# Point mutations in a minibinder against a Flavobacteriaceae copper chaperone

Target, a copper chaperone from Flavobacteriaceae (possibly a single domain of it): MKTLKIQIPNMQSSHCQMRVNSALSTISGVTNITTQSGEASIKVPNNTTSVAVIAVIEKAGYYVTNVGVNFPGMLFSADSNIQHVYS

Starting binder, 71 residues: QSYMERRARIMLVERMGMDAMEAVERNPSREAEIERLAMRYLRQLRQARSVGEMKAIISRFQRELGRRFNQ

Here is the predicted structure of the unmutated complex.
Amino acid sequence: MKTLKIQIPNMQSSHCQMRVNSALSTISGVTNITTQSGEASIKVPNNTTSVAVIAVIEKAGYYVTNVGVNFPGMLFSADSNIQHVYS
Amino acid sequence: QSYMERRARIMLVERMGMDAMEAVERNPSREAEIERLAMRYLRQLRQARSVGEMKAIISRFQRELGRRFNQ
């Protein structure tokens, strides 16, 4: 399992968050779906690609600007906007 | 900056992460070395201006992983 932190700028209101949550729920093996204004977090099997997840979000009418992928022990992000929580 | 470039960068960063984790699984005592190498190439990948450049960066990373860690 890996954790995806997904930046979704046009997902702001609670209604938008519910729609994205519902779309993400269709992904096989997905767990731990959380949303807040502009960001979703999910846990998925290692063989589930970020591109496939992005496609699900886009089909629901939302767009993705960044994905951070956390493999246990290592964090990989396409953008440097992720806050450091490590000392 | 373009949609397709953004998508490619996300895909290739994820691929880099998978390759790094596979190398760590084969070389558990060298995790810090592998992480430093991966982070160096990740910085380059974030700044690449074309998909071709991104692919070249990943290819170099994969070759260096093999050379240093006996893939």

The site on the target comprised a helix (S50 to E58), neighbouring strands (K2 and T65 to V69) and a long loop including F71, M74 and F76. The binder's first helix reached all three regions, while its second lay against the loop. All structures and judgements of binding here came from prediction, and none was measured.

## 1. V24->I

By the model, V24->I left the binder about as likely to bind as the starting design. Valine, in the first helix, only grazed target M74, and the longer isoleucine did no more. Binder M39 gained a contact with that methionine, but the mutation was not kept.

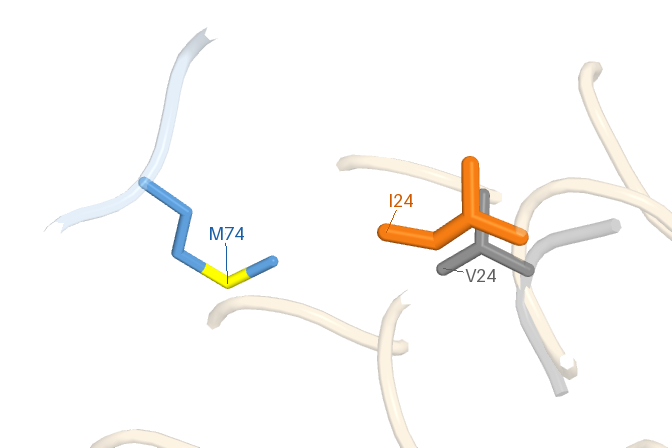
V24->I beside target M74, with the old side chain in gray, the new one in orange and target residues in blue. Each close-up shows one of several predicted models, with close polar atoms joined by dashes; some don't hold up in repeat predictions, and the text doesn't count them.

## 2. M18->L

M18->L made no appreciable difference to the predicted likelihood of binding. Leucine rested against target F71 as methionine had, suggesting that either hydrophobic side chain could cover the ring. The starting design remained the parent.

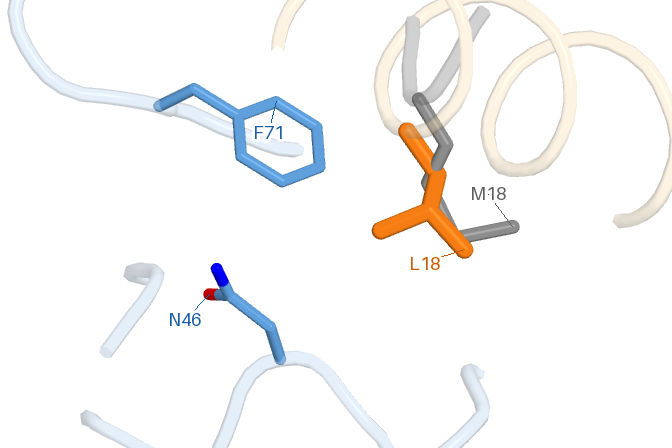
M18->L with target N46 and F71.

## 3. E35->Y

With E35->Y, the model found binding about as likely as before. Tyrosine preserved the second helix's contact with target M74 at this position and also reached target F76. Elsewhere, binder M21 met target N46, while binder Y3 stopped packing against target E58. These changes may have cancelled out, and the variant was set aside.

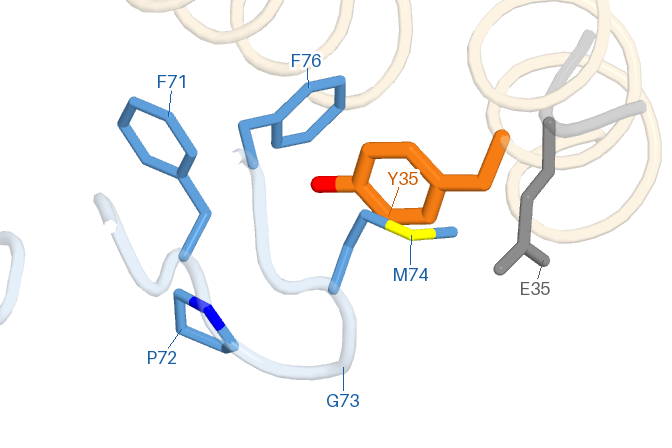
E35->Y with target F71, P72, G73, M74 and F76.

## 4. I10->T

The I10->T variant was less likely to bind, by the model. Isoleucine had sat against target I54, N66 and V67, where helix and strand adjoin, whereas the variant could not be placed reliably. Threonine is also branched but is smaller and polar, so it probably filled this largely hydrophobic spot poorly. I10 was retained.

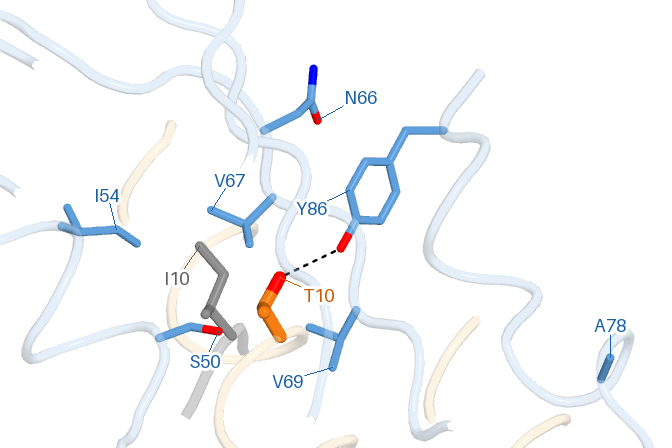
I10->T among target residues including I54, N66, V67 and V69.

## 5. L42->H

Predicted binding was neither more nor less likely after L42->H. Leucine had leaned on target F76, whereas histidine found no consistent partner. Binder R9 also lost its contact with target A78, and binder R46 its hydrogen bond to the backbone of target S77. These interactions seemed dispensable, and the parent was unchanged.

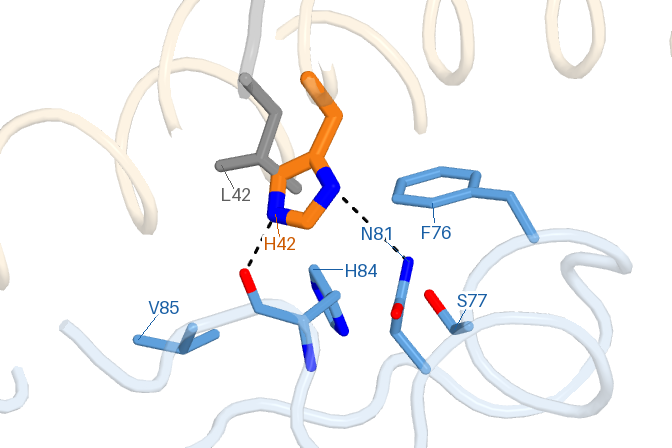
L42->H with target F76, S77, N81, H84 and V85.

## 6. M21->Y

M21->Y made the design far more likely to bind, by the model, and this variant became the parent. Methionine had contacted target F71 and M74; tyrosine kept these and added target P72. Aromatic rings pack well against proline and phenylalanine, so the broader side chain plausibly fitted this stretch of loop better.

Other contacts shifted too. Binder E35 gained a hydrogen bond to the backbone of target L75, binder V24 settled against target M74, and binder V13 exchanged target F76 and S77 for D79. Part of the benefit may therefore have come from a different seating of the loop.

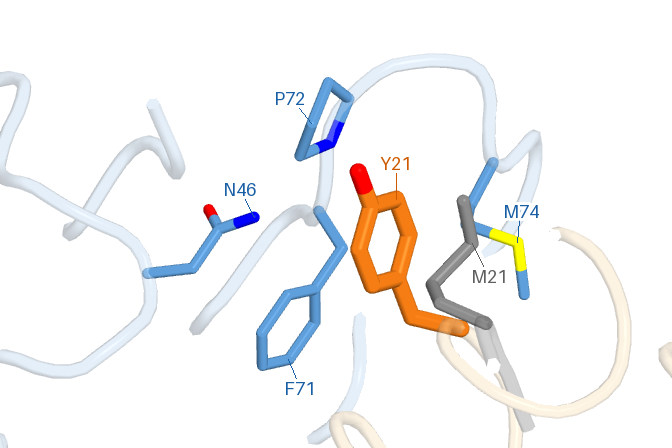
M21->Y with target N46, F71, P72 and M74.

## 7. L42->Y

The model judged L42->Y far less likely to bind than the new parent. Leucine had only brushed target F76, S77 and A78. In the variant, the binder sat differently, with tyrosine against target I54, E58 and V64 and hydrogen-bonded to E58. The large ring may have been hard to accommodate beside the loop, and its new contacts belonged to a less favorable arrangement. The mutation was dropped.

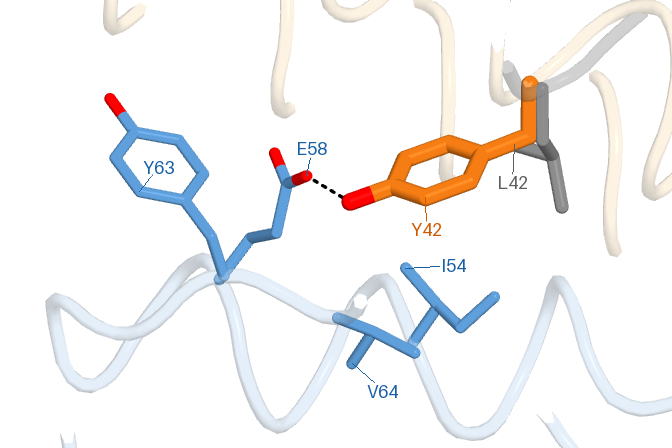
L42->Y, with the old binder superimposed on the new pose, near target I54, E58, Y63 and V64.

## 8. R7->W

R7->W lowered the modelled likelihood of binding and was not kept. Tryptophan maintained the contact with target I54 and added target V51, but gave up arginine's salt bridge to target E58. Binder Y3, R6 and V24 also lost packing, although binder R6 and R46 gained hydrogen bonds to the target backbone. Extra hydrophobic surface apparently did not make up for the charge pair and the lost packing.

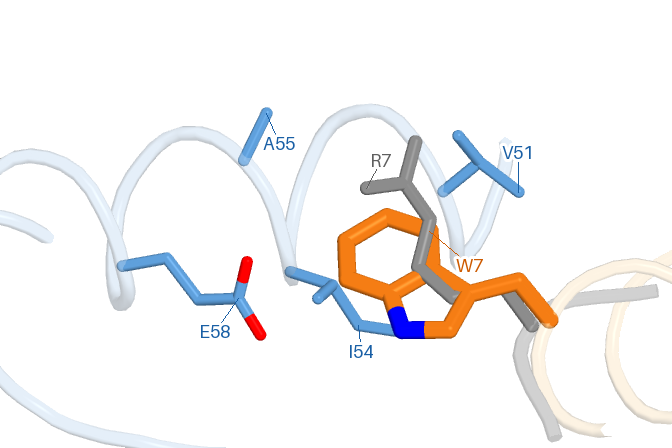
R7->W with target V51, I54, A55 and E58.

## 9. Y21->A

After Y21->A, binding was predicted to be far less likely. Alanine still touched target F71 but no longer reached P72 or M74. Binder E35 lost its hydrogen bond to target L75, and binder V13 returned to its earlier partners. This reversal supported the idea that the tyrosine ring helped seat the loop, and Y21 stayed.

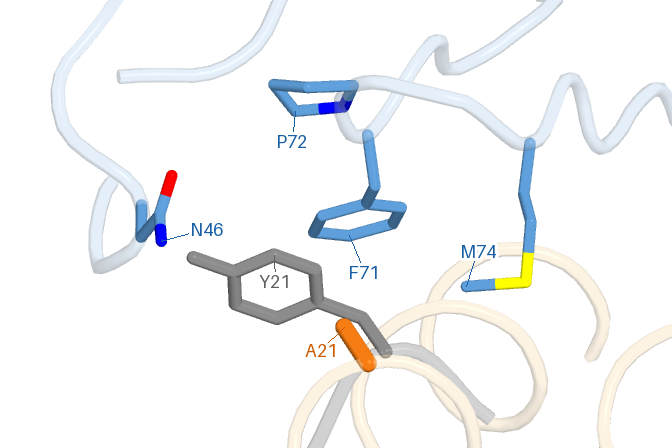
Y21->A with target N46, F71, P72 and M74.

## 10. A20->R

A20->R gave a variant that was far less likely to bind, by the model. Alanine had lain against target F76, and with arginine no dependable binding arrangement emerged. A long, charged side chain probably could not fit where a methyl group had met the aromatic ring. The parent kept A20.

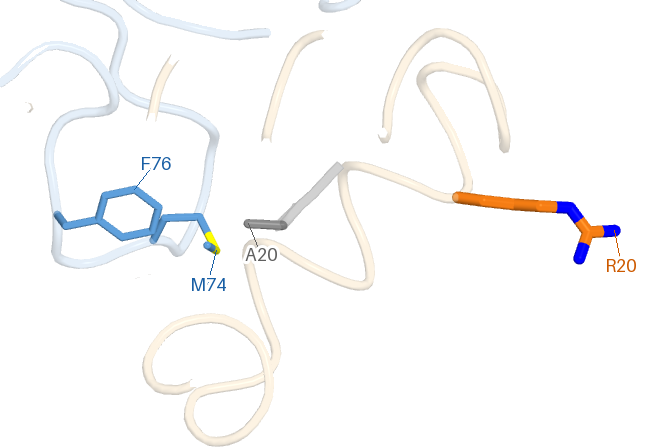
A20->R, with the variant superimposed on the parent's pose, beside target M74 and F76.

## 11. G17->L

With G17->L, the computed likelihood of binding fell sharply, and the variant was discarded. Glycine had made only glancing contact with target F71 and A78, yet leucine left the binder's placement uncertain. Although leucine generally favors helices more than glycine does, the absence of a side chain here probably left room for the target loop.

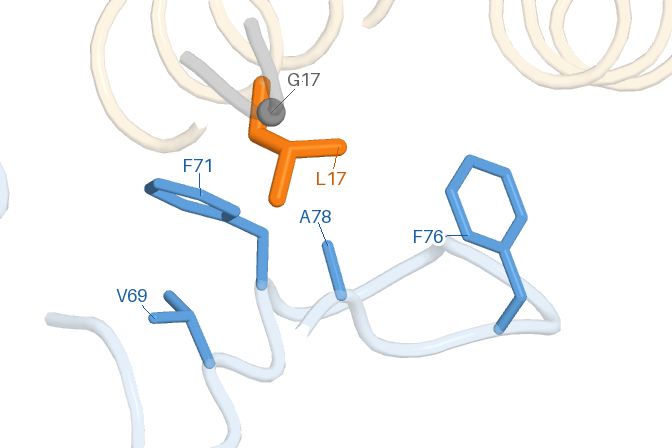
G17->L with target V69, F71, F76 and A78.

## 12. L42->K

The L42->K variant was about as likely to bind as the parent, by the model, and was not adopted. Where leucine had skimmed the loop, lysine lay along target F76 and hydrogen-bonded to the backbone of target S77. Added contacts thus did not guarantee a gain. Together with histidine and tyrosine, this suggested a position that tolerated polarity but not a large ring.

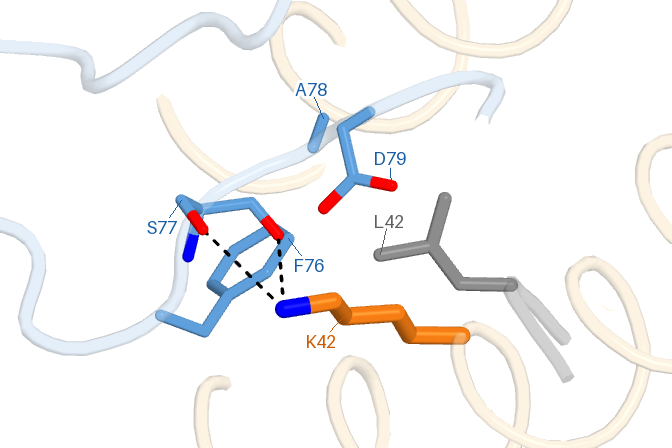
L42->K with target F76, S77, A78 and D79.

## 13. M16->L

M16->L made binding more likely in the model and was carried forward alongside Y21. Neither side chain held a consistent target contact in this comparison, although binder R46 gained packing and a backbone hydrogen bond with target D79. The effect may have been indirect, since contacts at position 16 did not explain it.

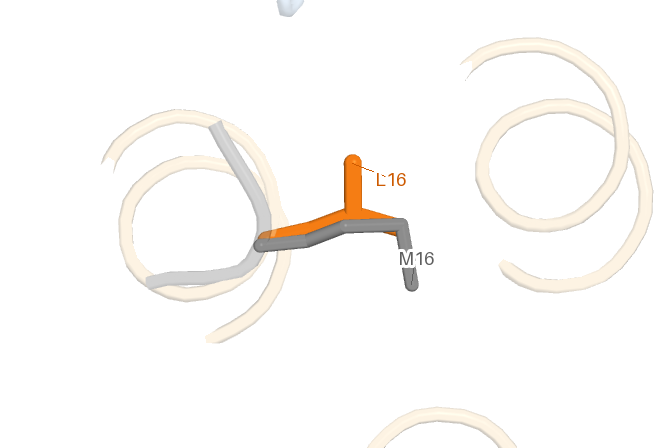
M16->L, with no target residue near enough to be drawn.

## 14. Q1->E

By the model, Q1->E left the design far less likely to bind. The N-terminal glutamine had scarcely reached target I82, and glutamate had no stable partner. Binder V13 lost target D79 and S80, binder A20 lost target F76, and binder R7 gained a hydrogen bond to the backbone of target V64. The slight local contact did not account for so large an effect. Q1 was retained.

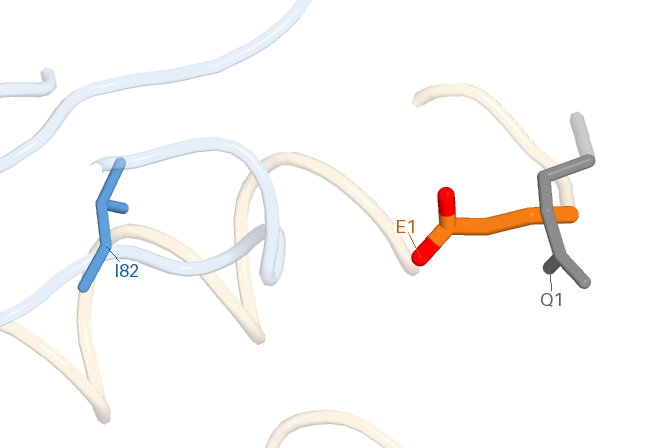
Q1->E beside target I82.

## 15. E31->Q

The E31->Q variant was predicted to be more likely to bind and became the parent. Glutamate had lain loosely beside target G73, M74 and L75, whereas glutamine formed a hydrogen bond to the G73 backbone. An amide can donate a hydrogen bond to a backbone carbonyl, which a carboxylate cannot, and this may explain the gain. Binder R46 also shifted its packing from target D79 to S80.

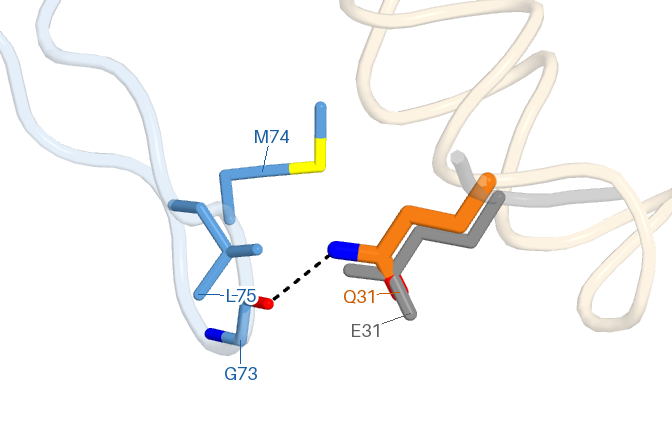
E31->Q with target G73, M74 and L75.

## 16. E35->M

E35->M made predicted binding far less likely and was rejected. Methionine still touched target M74 and F76, but lacked glutamate's hydrogen bonds to the backbone of target L75 and F76. Binder R9 and V13 also changed partners along the loop. Those hydrogen bonds probably held the loop in place. They were absent from the starting design, which could explain why tyrosine had been tolerated at this position then.

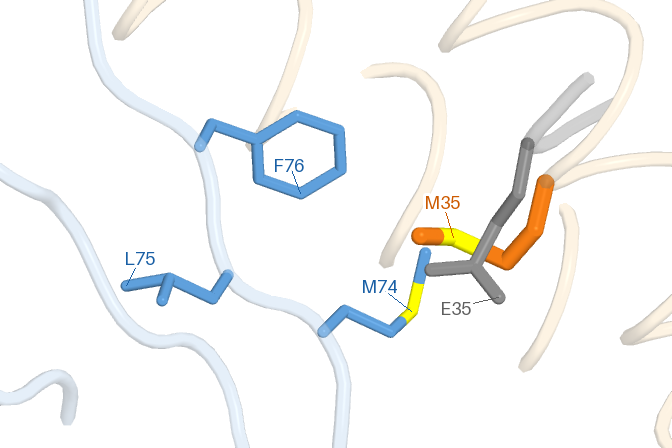
E35->M with target M74, L75 and F76.

## 17. E14->L

The model found the E14->L variant far less likely to bind. Glutamate had formed a salt bridge with target K2, hydrogen-bonded to the side chain and backbone of target S50, and packed against target T49, S50 and V69. Leucine can supply none of the polar interactions, which probably explains why no reliable complex was obtained. E14 was kept.

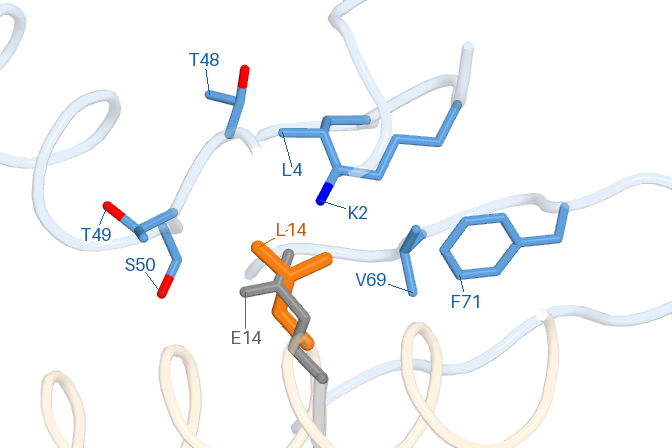
E14->L among target residues including K2, T49, S50 and V69.

## The resulting design and the target's preferences

Best design overall: QSYMERRARIMLVERLGMDAYEAVERNPSRQAEIERLAMRYLRQLRQARSVGEMKAIISRFQRELGRRFNQ

This design carried M16->L/M21->Y/E31->Q. By the model, it was far more likely to bind than the starting design, and its interface was predicted with confidence. In that complex, binder Y21 also hydrogen-bonded to target N46, and binder L16 rested against target F76.

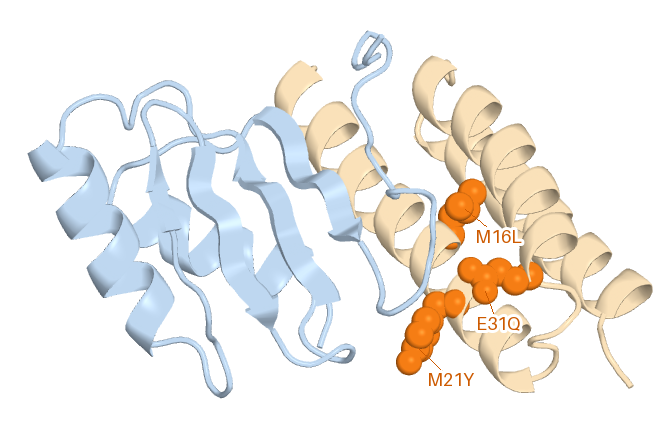
The final complex, with the target in pale blue, the binder in pale orange and the side chains that differ from the start as orange spheres.

Against the target's helix and strands, the predictions favored a binder with a positive charge at position 7 for target E58, a branched hydrophobic residue at 10, and glutamate at 14 for target K2 and S50. Along the target loop, they favored tyrosine at binder position 21 and side chains able to hydrogen-bond to the backbone: glutamine at 31 and glutamate at 35. Very small residues at 17 and 20 appeared to give that loop room, and leucine was preferred to methionine at 16.

Binder positions 18 and 24 accepted conservative hydrophobic replacements, and 42 accepted histidine or lysine. The predictions disfavored bulk at 17 or 20, threonine at 10, alanine at 21, tyrosine at 42 and, for unclear reasons, glutamate at 1. They also disfavored trading established polar interactions at 7, 14 or 35 for hydrophobic surface.